A lone tryptophan lies among the strand residues of this site on a lipocalin-like domain-containing protein from Brochothrix. The site also includes a largely hydrophobic helical stretch, several loop residues and some basic side chains.

Target sequence: MDDTLKRIEGTWEIVATNFPMWTSGKNHNPQISYSKVSEDSSYLTDTVQFEKNDKIRKIIGTDLYQGGKFIWRGKGILKLLKSEWSVIYLSDDVLMIEFEKSMVTPSGIDVLVRKNSKIDSRQEVSDILLKTNKVEKSTLDELLWLN

The binder is a nanobody, numbered sequentially rather than by an antibody scheme.

Starting sequence: QVQLVESGGGLVQPGGSLRLSCAASGFSGFPLSRIIMGWFRQAPGQGLEAVAAFLVSPGTTYYADSVKGRFTISRDNSKNTLYLQMNSLRAEDTAVYYCMFAVRLEPGSPDIKEYWGQGTLVTVSS

Modelled complex:
Amino acid sequence: MDDTLKRIEGTWEIVATNFPMWTSGKNHNPQISYSKVSEDSSYLTDTVQFEKNDKIRKIIGTDLYQGGKFIWRGKGILKLLKSEWSVIYLSDDVLMIEFEKSMVTPSGIDVLVRKNSKIDSRQEVSDILLKTNKVEKSTLDELLWLN
Amino acid sequence: QVQLVESGGGLVQPGGSLRLSCAASGFSGFPLSRIIMGWFRQAPGQGLEAVAAFLVSPGTTYYADSVKGRFTISRDNSKNTLYLQMNSLRAEDTAVYYCMFAVRLEPGSPDIKEYWGQGTLVTVSS
């Protein structure tokens, strides 16, 4: 009976992915930070941060929690475009999310670990996810593990 | 260098129509698959509101809920001019309208660079 919005809040490091933006090798150390807009809101502020050409880049948007899914909308013109995503797995330290194809992103999967988590290996994350019976080994095998 | 110039604003009565144009130059070096075109507006004392977007490839349009069915975004075959046809205008449509072109910094990424015009005033008043 945990509140998904409250549990997802904070900063997460992307540790595995199949998104070309991260697998290209051009964009480093990707993090996603979620913050509630207000105590009673179904909205999160969503900040993706990464390094490109030795500079910090940020992509800012909002996520609306509705019907068991998140609807992401970016800043500026990206407000008119949307990306839908959902939580496959969530614990205190591990988050796995899935995006549907949109005009701004392809479909894909991110596996994230909470920033400053004591989890420090690919095998540990994989073991946690596979133990749930919600995640197929073949799915994890198709991801590129970062760092 | 990129330049965007809006025109077509003016005074119109409620229920009337206007067509805004945005002449663009300096985009010849960008692949069509990375270009998003759009219109924003700002009413006096308000923040910017995104109105409509056109993604050049595959040629898809999107609209704010407040303008759906009344406004139509389009461009010519040369891709040098973006249009906004505004029908059934209401007093709340009064604003400065800005053309905006965005270029994705990578294919399939929401990481974008925006280029803005100077704006054109639309006043809807009886």

All structures and outcomes here are computed, not measured, with each effect drawn from a comparison of predicted interfaces.

At the start, binder Ile36, Phe40 and Met100 gather around the target's helical Ile77, while CDR2 meets target Met103. In CDR3, Glu106 and Asp111 form salt bridges with target Lys52 and Arg57, respectively.

## Mutant 1: P110L

What happens when P110L replaces a CDR3 proline with leucine?

Prediction: Binding is stronger than for the starting design, and this mutant becomes the running best. Binder Pro110 rests against target Ile59 and Thr105. Leucine keeps both and also reaches target Trp72, so its longer nonpolar side chain probably fills this spot better. Contacts shift elsewhere too: binder Tyr62 gains target Lys79 and Leu80, and binder Leu55 trades target Met103 for Leu80.

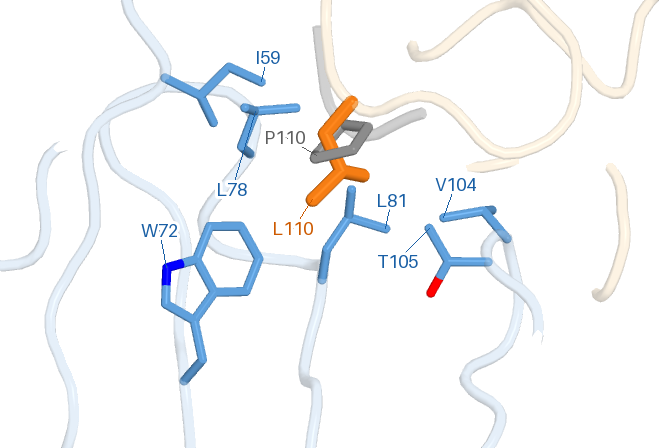
P110L, with the old side chain in gray, the new one in orange, and target residues including Ile59, Trp72 and Thr105 in blue. In every panel, a dashed line is a polar contact in that particular model; only those that persist from model to model count as bonds in the text.

## Mutant 2: K113D

How does reversing a CDR3 charge with K113D affect the design?

Prediction: The mutation is expected to enhance affinity, and it is carried forward with P110L. Binder Lys113 has no stable partner on the target, whereas aspartate forms a salt bridge with target Arg57. An acid plausibly suits this basic neighborhood, enough to outweigh losses that include a hydrogen bond from binder Arg104 to the target backbone.

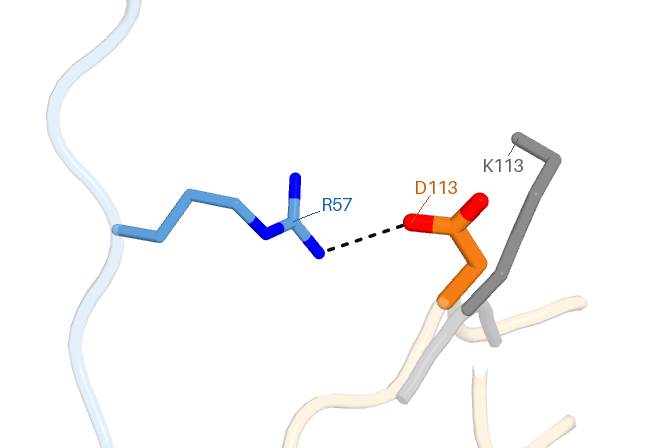
K113D beside target Arg57.

## Mutant 3: G108I

What follows when G108I gives a CDR3 glycine a branched side chain?

Prediction: This mutant scores far below the running best, so glycine stays. Binder Gly108 only grazes target Val104, Thr105 and Pro106, while isoleucine lies against target Pro20. The loop may need glycine's small size or backbone freedom more than it needs that contact.

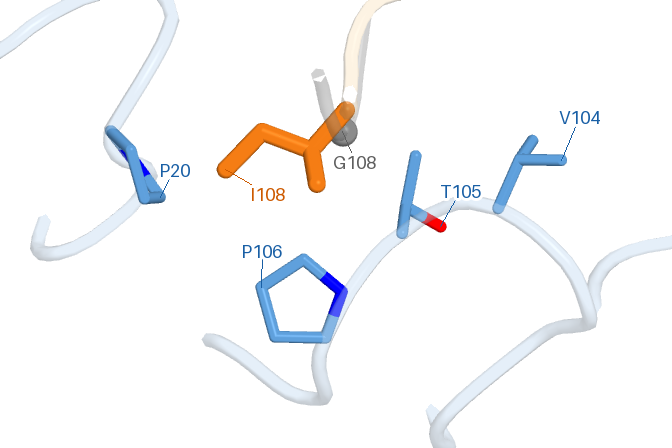
G108I with target Pro20, Val104, Thr105 and Pro106.

## Mutant 4: L110F

How does the aromatic ring of L110F compare with leucine in CDR3?

Prediction: Affinity is expected to fall, and leucine is retained. Phenylalanine keeps leucine's contacts with target Ile59, Trp72 and Thr105 and adds Leu81, Ser83 and Val104, but binder Ile36 loses target Leu80. The ring may be bulky enough to shift how the nanobody sits, which would make leucine the better fit of the residues tried.

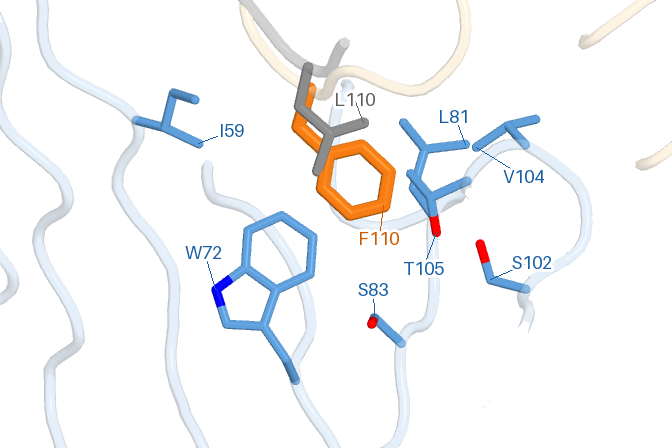
L110F among target Ile59, Trp72, Leu81, Ser83, Val104 and Thr105.

## Mutant 5: I112A

What does shortening a CDR3 side chain with I112A do?

Prediction: Modelled binding is much weaker, and the mutation is dropped. Binder Ile112 leans on target Leu78 and makes a backbone hydrogen bond to target Arg57. The alanine mutant cannot be placed reliably, so its contacts are unknown. Isoleucine's bulk may hold the backbone in position for that bond.

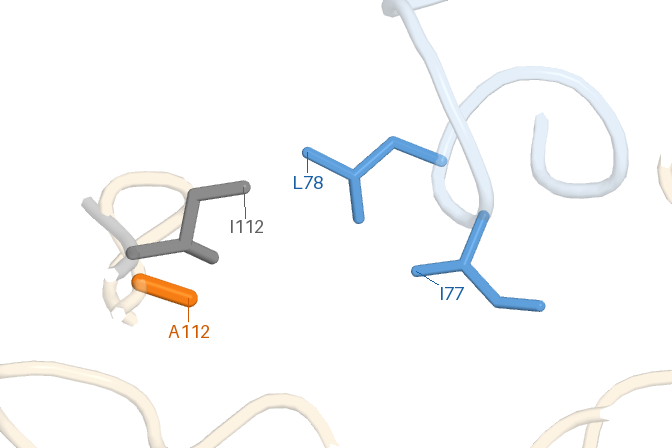
I112A near target Ile77 and Leu78.

## Mutant 6: D111Y

What if D111Y exchanges a CDR3 acid for tyrosine?

Prediction: The exchange is expected to reduce affinity sharply, leaving the running best unchanged. Binder Asp111 sits against target Phe50 and pairs with target Arg57. Tyrosine cannot supply that salt bridge, a likely cause, although the mutant has no dependable modelled arrangement to inspect.

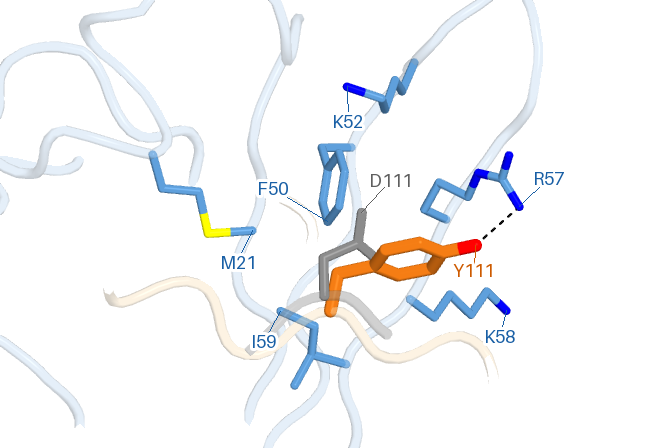
D111Y with target residues including Phe50, Lys52 and Arg57.

## Mutant 7: S109V

How does the design respond to S109V, from serine to valine in CDR3?

Prediction: It scores far below the running best, and serine remains. Binder Ser109 contacts target Met21, but with valine the binding geometry is uncertain. Although a nonpolar group might seem to suit methionine, branching close to the backbone could strain the loop.

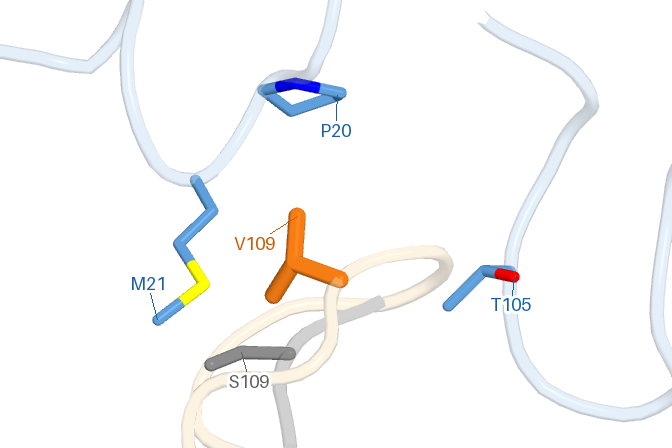
S109V near target Pro20, Met21 and Thr105.

## Mutant 8: M100G

What comes of removing a CDR3 side chain with M100G?

Prediction: Computed binding is weaker, so methionine is kept. Binder Met100 nestles against target Ile77, which glycine hardly reaches. Binder Glu114 and Trp116 pick up contact with that isoleucine, while binder Ile36 loses target Ile77 and Leu80, and binder Phe40 loses target Gly76. Methionine appears to organize the hydrophobic cluster around the helix.

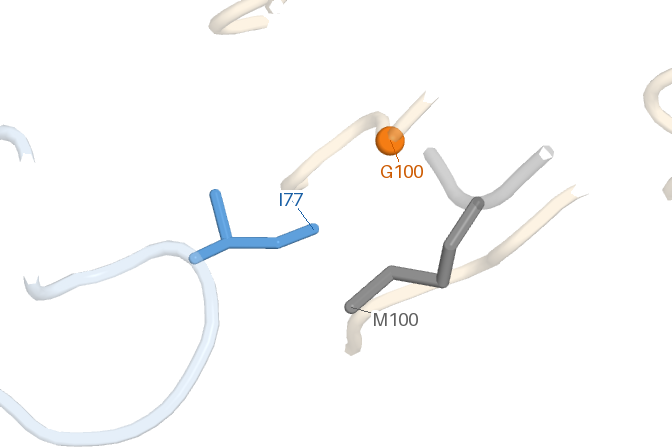
M100G next to target Ile77.

## Mutant 9: I36W

Where does I36W, which puts tryptophan in CDR1, leave the design?

Prediction: Expected affinity is about the same, and the running best keeps isoleucine. Binder Ile36 touches target Ile77 and Leu80, whereas tryptophan touches Ile77, Leu78, Leu81 and Val104. Among other shifts, binder Ala53, Tyr62 and Ala102 each lose contact with part of the target helix, so gains and losses may cancel.

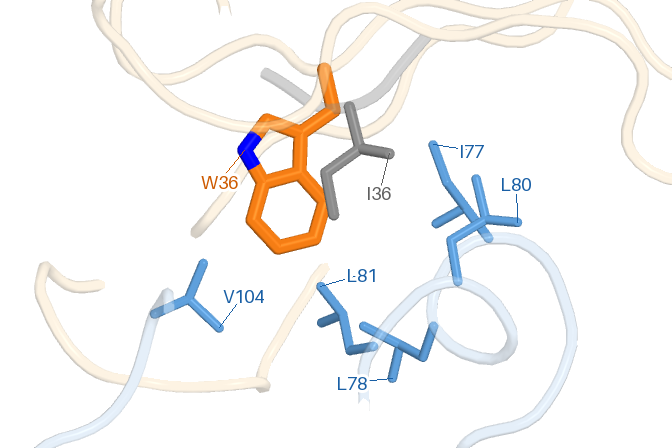
I36W with target Ile77, Leu78, Leu80, Leu81 and Val104.

## Mutant 10: D111W

What does tryptophan do in CDR3 when introduced by D111W?

Prediction: A large drop in affinity is expected, and aspartate stays. No trustworthy complex emerges to show what replaces binder Asp111's contacts with target Phe50 and Arg57. As with tyrosine, lost charge, added bulk or both could be responsible.

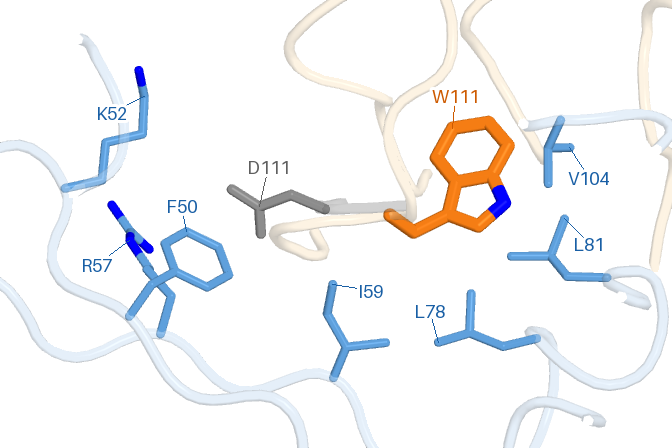
D111W with target residues including Phe50, Lys52, Arg57 and Ile59.

## Mutant 11: L55D

What is the effect of placing an acid in CDR2 with L55D?

Prediction: The mutant scores far below the running best and is set aside. Binder Leu55 only brushes target Leu80 and Val104, and aspartate is similarly marginal against Leu81 and Val104. Binder Arg104 also loses target Val104. These small changes do not explain so large an effect, though a charge beside nonpolar residues may be costly to strip of water.

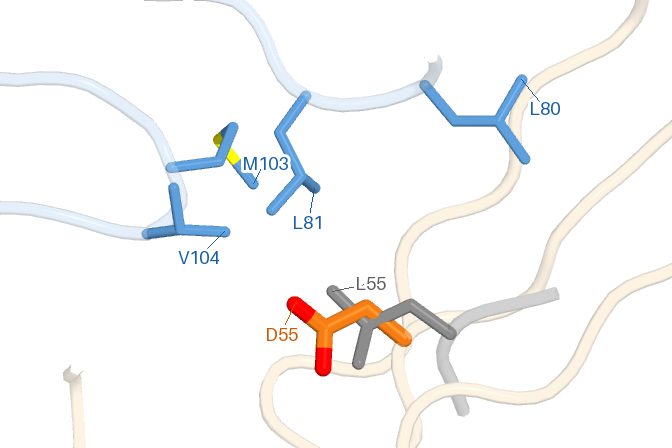
L55D near target Leu80, Leu81, Met103 and Val104.

## Mutant 12: L55W

How does the same CDR2 position take a large ring, in L55W?

Prediction: Modelled binding is weaker, so leucine remains. Tryptophan turns leucine's glancing contact into close contact with target Leu80, Leu81, Met103 and Val104. However, binder Ile36, Tyr62 and Ala102 lose target Leu80, Lys79 and Ile77, respectively, suggesting that the ring makes room at its neighbors' expense.

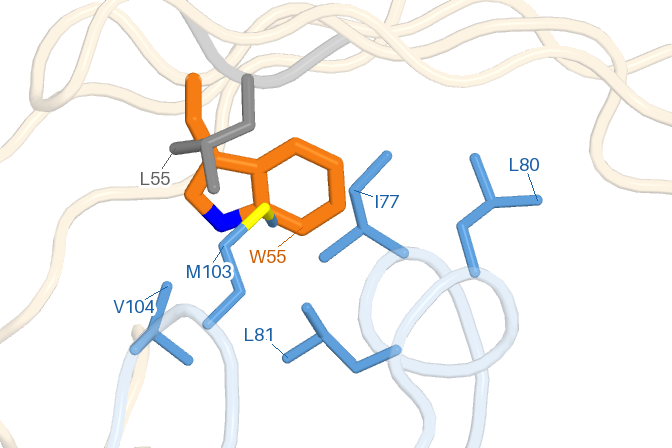
L55W among target Ile77, Leu80, Leu81, Met103 and Val104.

## Mutant 13: G108R

What if G108R brings a long, basic side chain into CDR3?

Prediction: This is expected to reduce affinity greatly and is not adopted. Binder Gly108 skims the target loop from Val104 to Pro106, while the arginine mutant's placement is unresolved. Since chemically different isoleucine also fares badly, the constraint is probably space or backbone shape.

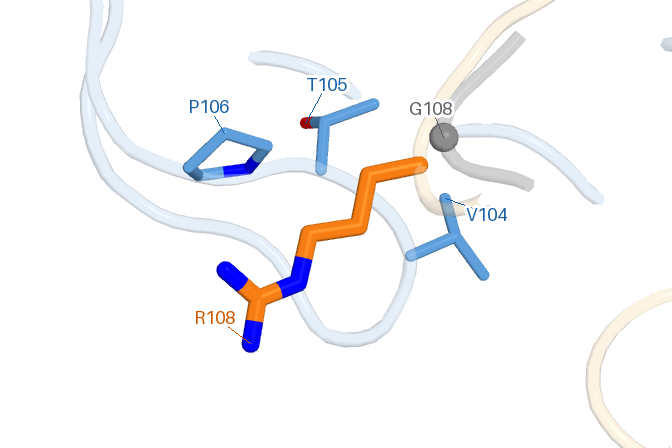
G108R beside target Val104, Thr105 and Pro106.

## Mutant 14: I36Y

How does tyrosine compare with isoleucine in CDR1, in I36Y?

Prediction: Tyrosine scores below the running best, which keeps Ile36. It retains target Ile77 but gives up Leu80. Binder Ala53, Tyr62 and Ala102 lose the same helix contacts as in I36W, and tyrosine lacks the wider reach that may compensate in tryptophan's case.

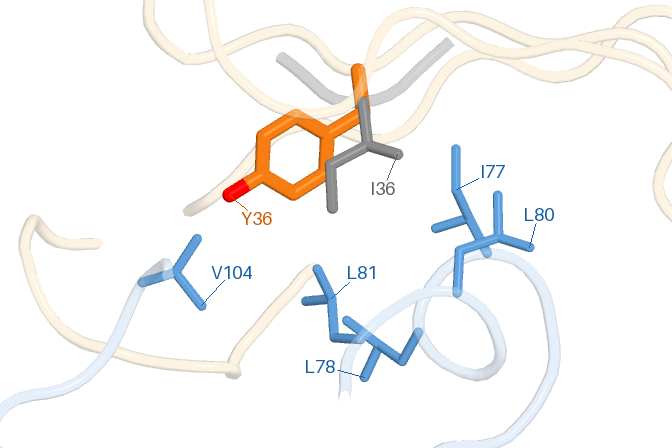
I36Y with target residues including Ile77 and Leu80.

## Mutant 15: R104F

What results when R104F swaps a CDR3 arginine for phenylalanine?

Prediction: The swap is expected to enhance affinity, and it joins the running best. Binder Arg104 lies against target Val104. Phenylalanine keeps that contact and adds target Leu78 and Leu81, a nonpolar patch that probably suits an uncharged ring better than a charged group.

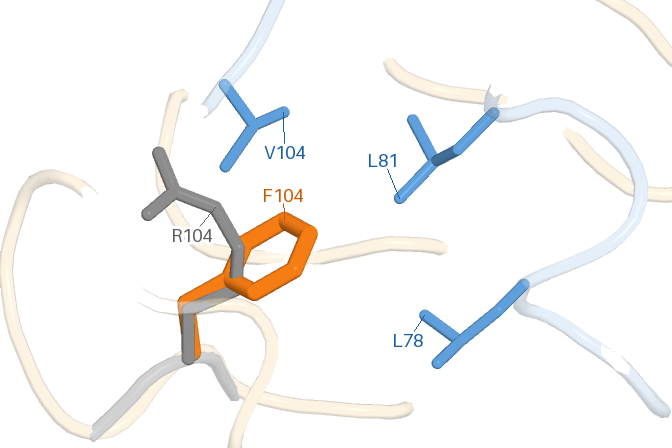
R104F with target Leu78, Leu81 and Val104.

## The resulting design

Which design ranks highest overall? It carries P110L/K113D/R104F, has a confidently modelled interface, and is predicted to bind far more strongly than the start.

Final sequence: QVQLVESGGGLVQPGGSLRLSCAASGFSGFPLSRIIMGWFRQAPGQGLEAVAAFLVSPGTTYYADSVKGRFTISRDNSKNTLYLQMNSLRAEDTAVYYCMFAVFLEPGSLDIDEYWGQGTLVTVSS

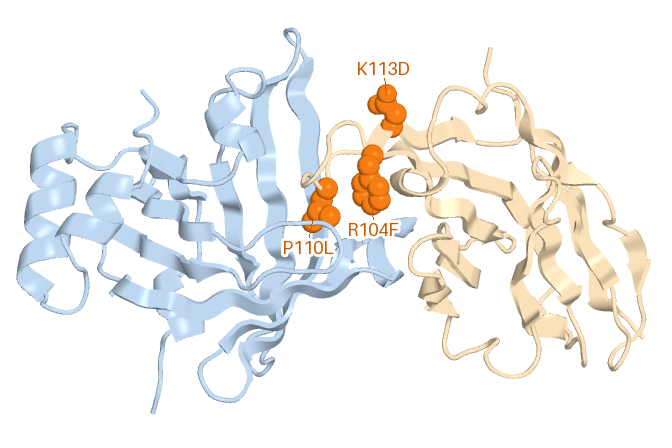
The whole final complex, with the target in pale blue, the binder in pale orange and the side chains that differ from the start as orange spheres.

## What does this target want from a binder?

The predictions favor nonpolar side chains of fitting size over the target's helix and nearby surface. Binder Ile36, Phe40, Met100 and Ala102 surround target Ile77, binder Phe104 and Ile112 cover target Leu78, and binder Leu110 reaches target Ile59 and Trp72. They also favor acids opposite target Lys52 and Arg57, supplied by binder Asp111, Asp113 and the unvaried Glu106.

In the binder, the predictions argue for keeping Gly108 and Ser109, and against aromatic replacements for Asp111, an acid at position 55, or trimming Met100 or Ile112. Rings need choosing by position: phenylalanine is favored at 104 and tryptophan tolerated at 36, but Tyr36 is disfavored, as are Phe110 and Trp55 despite their broader contact with the target.